A binder at this site on a peroxiredoxin from Methanocella sp. CWC-04 faces mixed chemistry: helices carrying arginines, acidic residues and small nonpolar patches lie beside a loop that offers both hydrophobic side chains and backbone polar groups. The binder here is a nanobody (VHH). All structures are computed, and the effect of each mutation is inferred from a model's assessment of the interface, not from measurement.

Target sequence: MEGYRANIGYRAPDFKLKNENGSQVSFHDWREDMQAVLVFIKAVDDRHTRELLIYLKDDAERIESREGRIIAVSYGNVRFNKRLVKELDLPFHILSDEGCDVIKTYGIFNEYDKLVGPAIFVINKGGIIRYIYTASNPEDVPEDTDILAALQGIVSPIMTEHV

Starting nanobody: QVQLQESGGGLVQAGGSLRLSCAASGSIDSSFALGWYRQAPGKQRELVAVIYNGRTNYADSVKGRFTISRDNAKNTVYLQMDSLRPEDTAVYYCNALDLGGDGENYWGQGTQVTVSS

Here is the predicted structure of the unmutated complex.
Amino acid sequence: MEGYRANIGYRAPDFKLKNENGSQVSFHDWREDMQAVLVFIKAVDDRHTRELLIYLKDDAERIESREGRIIAVSYGNVRFNKRLVKELDLPFHILSDEGCDVIKTYGIFNEYDKLVGPAIFVINKGGIIRYIYTASNPEDVPEDTDILAALQGIVSPIMTEHV
Amino acid sequence: QVQLQESGGGLVQAGGSLRLSCAASGSIDSSFALGWYRQAPGKQRELVAVIYNGRTNYADSVKGRFTISRDNAKNTVYLQMDSLRPEDTAVYYCNALDLGGDGENYWGQGTQVTVSS
Repeated sequence: MEGYRANIGYRAPDFKLKNENGSQVSFHDWREDMQAVLVFIKAVDDRHTRELLIYLKDDAERIESREGRIIAVSYGNVRFNKRLVKELDLPFHILSDEGCDVIKTYGIFNEYDKLVGPAIFVINKGGIIRYIYTASNPEDVPEDTDILAALQGIVSPIMTEHV
Repeated sequence: QVQLQESGGGLVQAGGSLRLSCAASGSIDSSFALGWYRQAPGKQRELVAVIYNGRTNYADSVKGRFTISRDNAKNTVYLQMDSLRPEDTAVYYCNALDLGGDGENYWGQGTQVTVSS
């Protein structure tokens, strides 16, 4: 049975997780009145995961210009996440969801792999999910412009499907 | 640095059709979302339709009646408006949004659409 489901048009489920420094982060409190780019990543240190994180780092200013903040969630432990943040000099936190409770709540948990692939949720200032991306393989990434368009309020459920 | 020129507005009877055109010039590329907004008297400007990367988004009030399209060779965006209603009466503005930059919006001067009952 699936747990609580996060879906477009609904308020993003709140959660509390430890960041890479061991400090507790409450998602909506951390977000305040900002938008969020919430990224779920696998707990692996491989080329694809590093490239995704660097890609988000490179977009961080464009996301901030749209009043957005980036935060990542992994099923890795705090120390694993700290290494990635430090080595890649990330301007955002990676939160530790070792029990996969948040991954399950967001409806992206897989019993065999824990996380099927990277997933990205764009949450507006009201805390409403406006965009969901879920990779079907490691090479699948969203277009830059899809995330940025979602932050600017021009993406809808119909627009996130191919036409 | 981006200039937008609308055309095709006018007076039309309810149930009729109009086709709006917007020619874009200047430093515009595929990272731009092109679209149409409208503003009726005393109301806020609202999104009507937008196109980027071959994808489209429509306001619920115009779905099935309006169609946005883009001619990349001419850097022109069109809004085909069918089954027009008096509540579609507004100034229609062409918009260009630079998704690759800081999110700058560029606007045309607007074209009046009036739908008589």

Numbering is sequential along each chain, not by an antibody scheme. Each round mutates the baseline, meaning the best nanobody so far.

Round 1 puts alanine in place of Tyr52, a CDR2 residue that lies against the target's Thr145, Asp146 and Ala149 and hydrogen-bonds to Asp146. By the model's reckoning, the variant is a far weaker binder than the baseline and is dropped. No reliable pose emerges, plausibly because a methyl group replaces neither the ring's surface nor its hydroxyl.

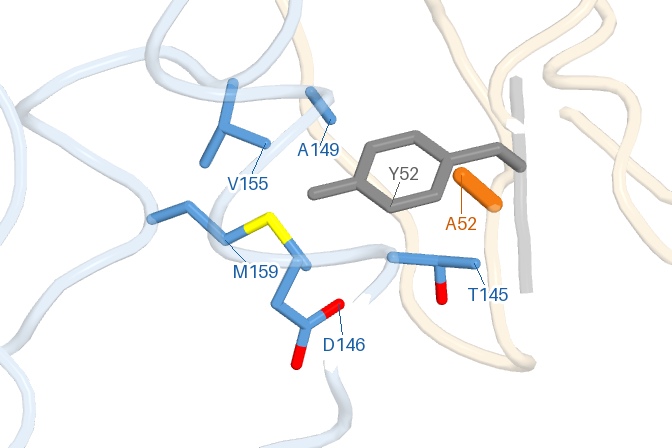
Alanine in place of Tyr52 (old side chain gray, new orange), with target residues including Thr145, Asp146 and Ala149 in blue. Only one of the repeated predictions is pictured each time, with dashes for its possible hydrogen bonds; a bond that most other predictions lack is treated as absent in the text.

Round 2 places valine at Leu97 in CDR3, where leucine touches the target's Gln152 and Ile154. Benchmarked against the baseline, the variant ranks higher for predicted binding and replaces it. Valine keeps only the Gln152 contact, and the binder's Leu99 leaves the target's Leu148. The contacts do not explain the gain, though a compact, β-branched residue may steady the base of the loop.

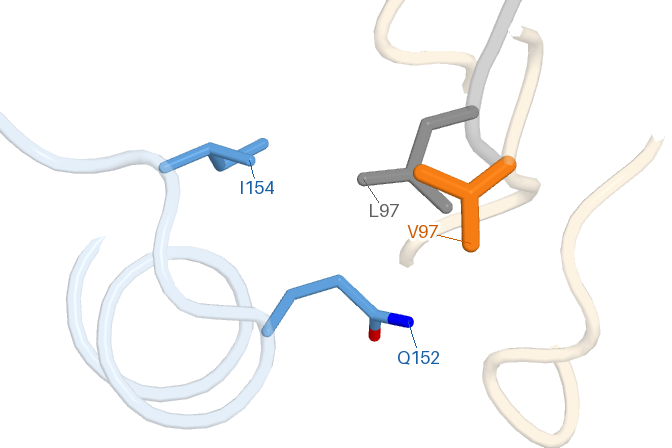
Valine in place of Leu97, with target Gln152 and Ile154.

Round 3 tries proline in place of Gly103, whose backbone in CDR3 hydrogen-bonds to the target's Gln152. The mutation is predicted to destabilize the complex and is not kept. Proline rests against target Ser65 and Arg66, but both this position and the binder's Val97 lose Gln152. The rigid ring may distort the loop.

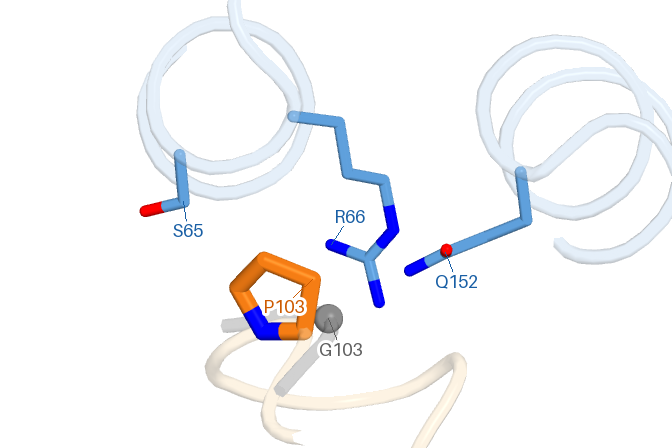
Proline in place of Gly103, with target Ser65, Arg66 and Gln152.

Round 4 introduces aspartate in place of Asn57 in CDR2. The asparagine hydrogen-bonds to the backbone of target Ile154 and touches Ser156 and Met159. The model rates the variant a weaker binder, so the baseline stands. Aspartate bonds to the Ser156 backbone instead, while the binder's Asn53 loses its bond to target Thr145. A charge is probably costly beside this largely nonpolar loop.

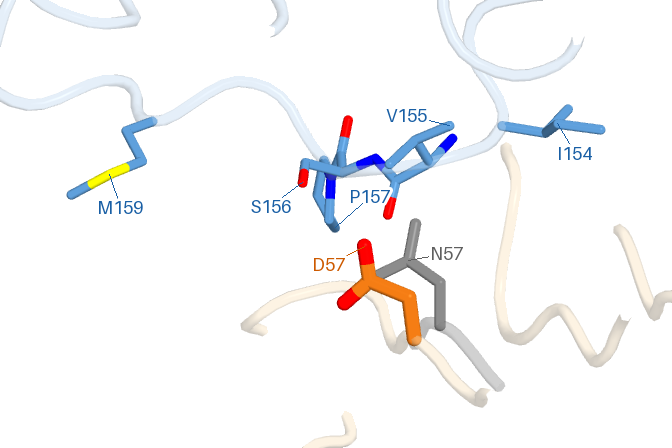
Aspartate in place of Asn57, with target Ile154 through Pro157 and Met159.

Round 5 has alanine in place of Gly101, a CDR3 residue bonded through its backbone to the target's Arg66. The variant ranks below the baseline for predicted binding and is set aside. The Arg66 bond survives, and in CDR2 Tyr52 gains a bond to target Asp146 as Asn53 loses one to Thr145. These shifts offer no clear explanation; the loop may need glycine's conformational freedom.

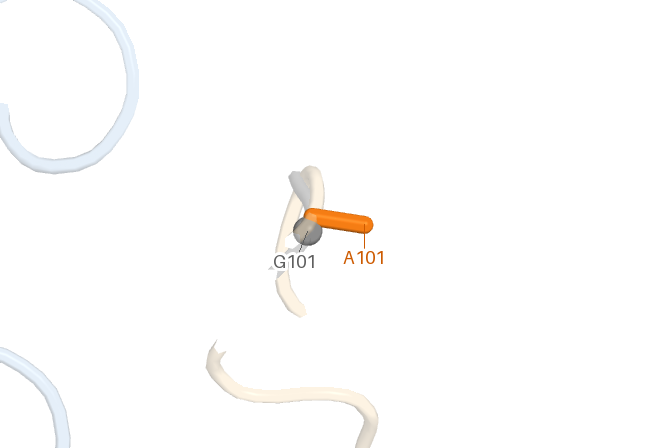
Alanine in place of Gly101, with no target residue near enough to be drawn.

Round 6 puts serine in place of Gly103, the backbone partner of target Gln152. The computed stability of the complex is about unchanged, and glycine stays. Serine preserves that bond, adds hydrogen bonding to target Ser65 and touches Arg66, while a backbone bond to Arg66 passes from the binder's Leu99 to Asp102. The position apparently tolerates a small, flexible residue without profiting from the added contacts.

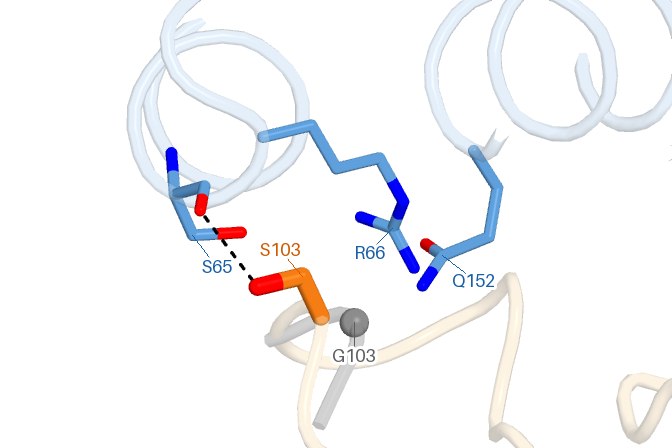
Serine in place of Gly103, with target Ser65, Arg66 and Gln152.

Round 7 combines phenylalanine in place of Val50 with tryptophan in place of both Leu99 and Asp102. Val50, in CDR2, touches the target's Ile154. In CDR3, Leu99 meets target Thr145, Ala149 and Ile154 and bonds through its backbone to Arg66, while Asp102 only grazes Ser65 and Arg66. Predicted binding is far weaker, and the set is discarded. The model finds no convincing pose. Crowding by the aromatic rings is plausible, but no single mutation can be blamed.

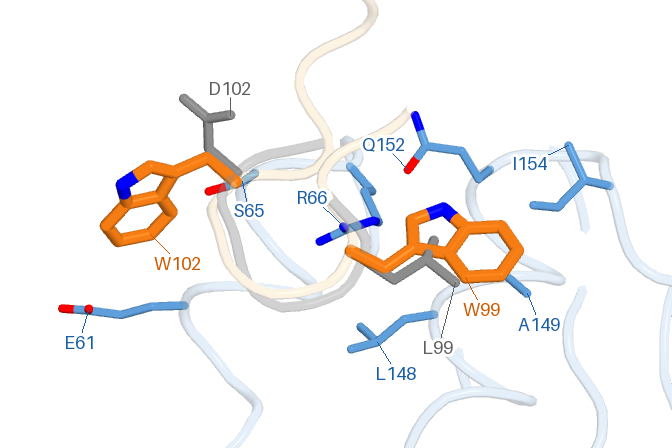
Tryptophan in place of Leu99 and Asp102, overlaid on the earlier design's pose, with target residues including Ser65, Arg66, Leu148, Ala149 and Ile154.

Round 8 tests leucine in place of Gly100, a CDR3 residue that scarcely reaches the target's Arg62. Set against the baseline, the variant ranks higher for predicted binding and is carried forward. Leu100 lies against target Thr145 and makes a backbone hydrogen bond to Arg62. Elsewhere, the binder's Leu47 gains target Ile154 and Ile158, and Asn57 gains Ile158. The side chain probably covers helix surface that glycine leaves bare.

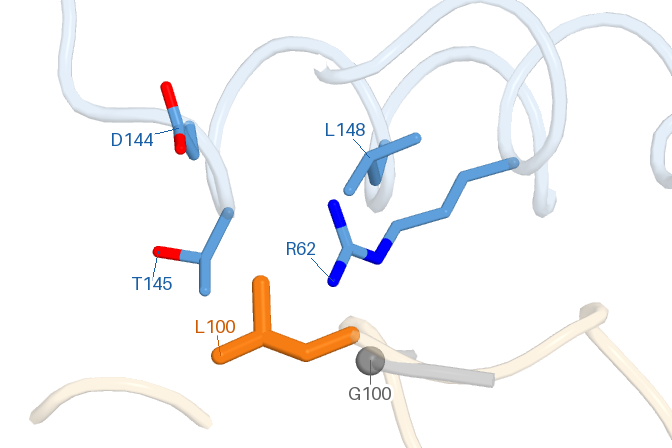
Leucine in place of Gly100, with target Arg62, Asp144, Thr145 and Leu148.

Round 9 installs glutamate in place of Arg55, the CDR2 residue that forms a salt bridge with the target's Asp146. The modelled complex is destabilized, and arginine is retained. Glutamate makes no lasting target contact, as expected when charge attraction turns into repulsion.

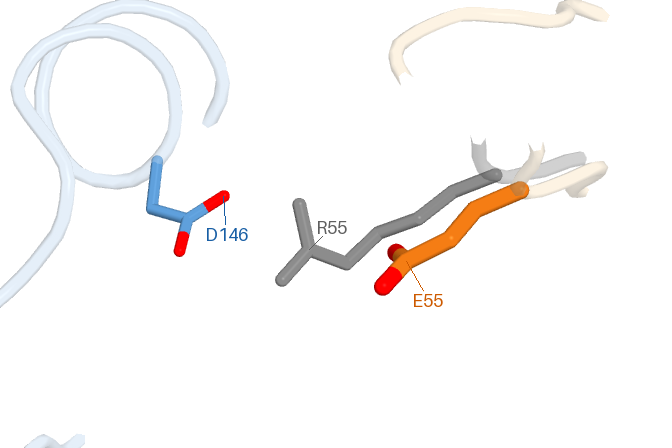
Glutamate in place of Arg55, with target Asp146.

Round 10 brings together proline in place of Asn53, aspartate in place of Asn57 and proline in place of Gly103. On the target, Asn53 bonds to Thr145 and Gly103 to Gln152, while Asn57 bonds to the Ile154 and Val155 backbone and touches Ser156 and Ile158. By the model's estimate, the variant binds more weakly, and none of the mutations is kept. Pro53 only brushes Thr145, Asp57 shifts to Ser156, and Pro103 meets Ser65 and Arg66, this time keeping the Gln152 bond. The latter two mutations are each unfavorable alone, so the effect of Pro53 remains unknown.

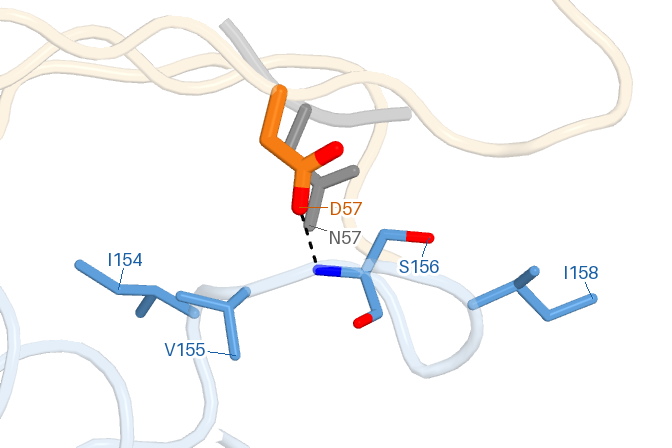
Aspartate in place of Asn57, with target Ile154, Val155, Ser156 and Ile158.

Round 11 uses glutamate in place of Asp102, which has only marginal contact with the target's Ser65 and Arg66. The variant falls below the baseline in predicted binding and is dropped. Glutamate touches Ser65 and bonds to it through the backbone, but the binder's Leu47 loses target Ile154 and Ile158, and Asn57 loses Ile158. The local gain may come at the price of nonpolar packing across the site.

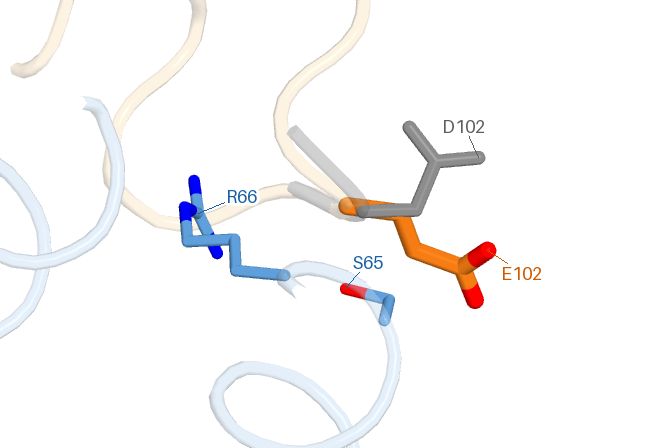
Glutamate in place of Asp102, with target Ser65 and Arg66.

Round 12 puts leucine in place of Asn57, which bonds to the backbone of target Ile154 and Val155 and contacts Ser156 and Ile158. The mutation is predicted to stabilize the complex and joins the baseline. Leucine nestles against Ile154, Val155 and Ser156. The binder's Tyr52 gains contact with target Thr145 and a bond to Asp146, and Arg55 packs against Asp146, although Leu47 loses Ile158. Nonpolar packing on this loop seems worth more than the hydrogen bonds surrendered.

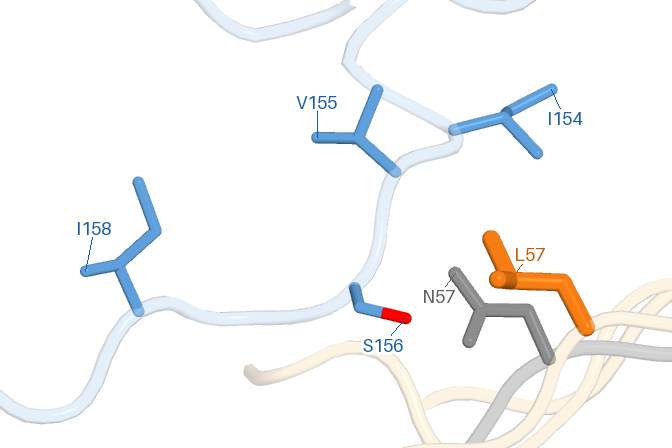
Leucine in place of Asn57, with target Ile154, Val155, Ser156 and Ile158.

Round 13 tries glutamine in place of Asn105, a CDR3 residue at the fringe of the target's Gln152. The model judges the variant about as good a binder as the baseline, which is retained. The longer amide also just skims Gln152, suggesting a peripheral position.

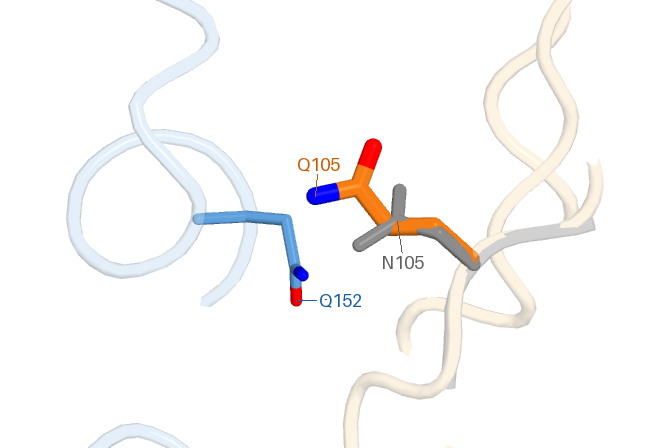
Glutamine in place of Asn105, with target Gln152.

Round 14 sets methionine in place of Leu99, which sits against the target's Thr145 and Ala149 and bonds through its backbone to Arg66. The variant ranks far below the baseline for predicted binding and is discarded. No dependable pose is obtained. Since both residues are hydrophobic and similar in size, leucine's branched shape is probably what matters.

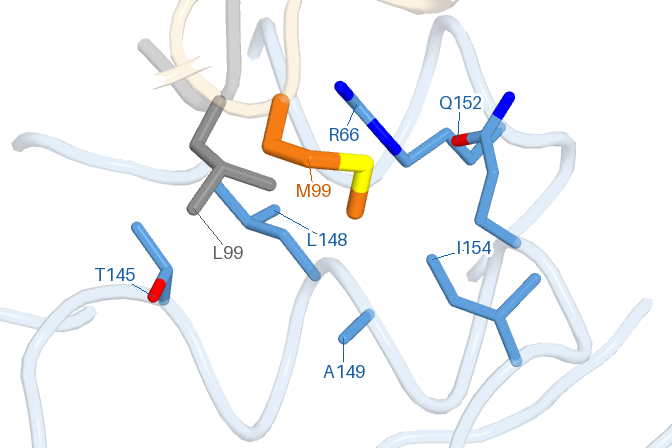
Methionine in place of Leu99, with target residues including Arg66, Thr145, Leu148 and Ala149.

Round 15 combines lysine in place of Arg55, tyrosine in place of Leu100 and asparagine in place of Asp102. On the target, Arg55 pairs with Asp146, Leu100 touches Arg62 and Thr145 with a backbone bond to Arg62, and Asp102 grazes Ser65 and Arg66. Together the mutations stabilize the modelled complex, and all are adopted. Lysine preserves the salt bridge, and Asn102 stays marginal. Tyr100 keeps leucine's contacts, extends to target Asp144 and Leu148, and hydrogen-bonds to Asp144. That wider footprint is a plausible contributor, but none of these mutations is tested alone.

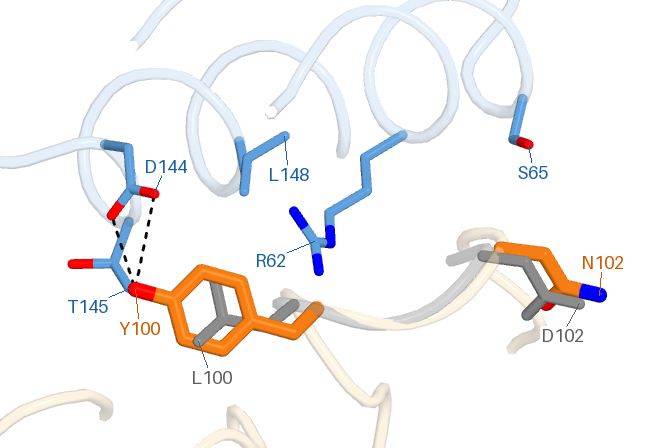
Tyrosine in place of Leu100 and asparagine in place of Asp102, with target Arg62, Ser65, Asp144, Thr145 and Leu148.

Round 16 places phenylalanine at Leu57, where leucine lies against the target's Ile154 and Val155. By the model's reckoning, the variant is a weaker binder, so leucine stays. The ring keeps both contacts and adds Ser156, which leaves the loss unexplained; a flat, bulky group may fit the loop less well.

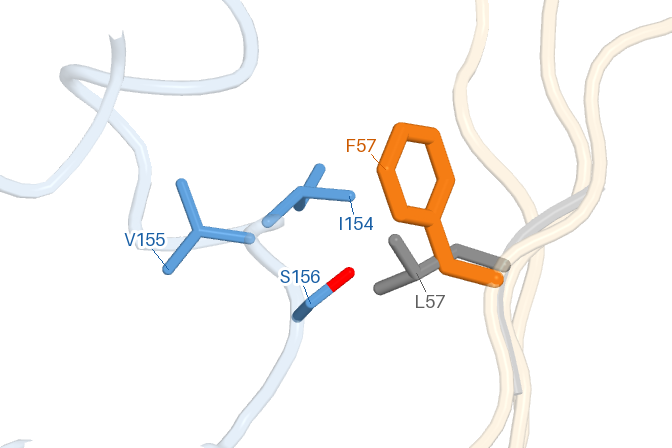
Phenylalanine in place of Leu57, with target Ile154, Val155 and Ser156.

Round 17 has leucine in place of Tyr52, which spans the target's Thr145, Asp146, Ala149 and Ile154 and hydrogen-bonds to Asp146. Compared with the baseline, the variant ranks lower for predicted binding and is not kept. Leucine reaches only Thr145. The binder's Asn53 gains target Glu143 and Asp146, but Asp98 and Gly101 lose their backbone bonds to target Arg66. As with alanine, tyrosine's breadth and hydroxyl appear to be missed.

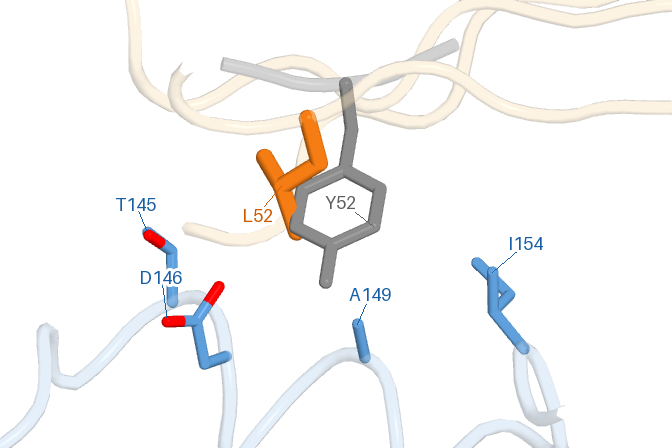
Leucine in place of Tyr52, with target Thr145, Asp146, Ala149 and Ile154.

The best design overall is that of round 15, which differs from the start by Lys55, Leu57, Val97, Tyr100 and Asn102. It ranks far above the starting nanobody for predicted binding, and its interface is modelled with confidence.

Final nanobody: QVQLQESGGGLVQAGGSLRLSCAASGSIDSSFALGWYRQAPGKQRELVAVIYNGKTLYADSVKGRFTISRDNAKNTVYLQMDSLRPEDTAVYYCNAVDLYGNGENYWGQGTQVTVSS

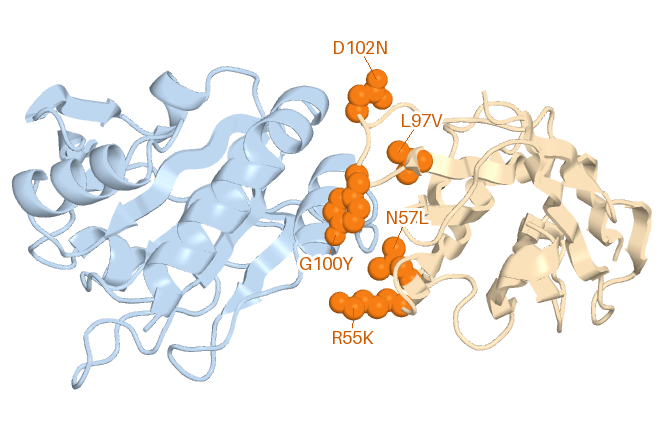
The whole final complex, with the target pale blue, the binder pale orange and side chains that differ from the start as orange spheres.

For this target, the predictions favor a binder anchored by Tyr52 and Leu99 on the helix bearing Thr145 and Ala149, with a positive charge at binder position 55 facing Asp146. They favor medium-sized aliphatic packing from Leu57 on the target's Ile154 and Val155, and a compact Val97 beside its Gln152. Binder position 100 benefits from a substantial side chain near target Arg62 and Thr145: leucine on its own, or tyrosine within the final combination. The CDR3 backbone bonds to target Arg62, Arg66 and Gln152, and does best with glycine at 101 and glycine or serine at 103. The predictions disfavor alanine or leucine at binder position 52, acidic residues at 55 or 57, phenylalanine at 57, methionine at 99, alanine at 101, glutamate at 102, proline at 103, and bulky aromatics added together at 50, 99 and 102.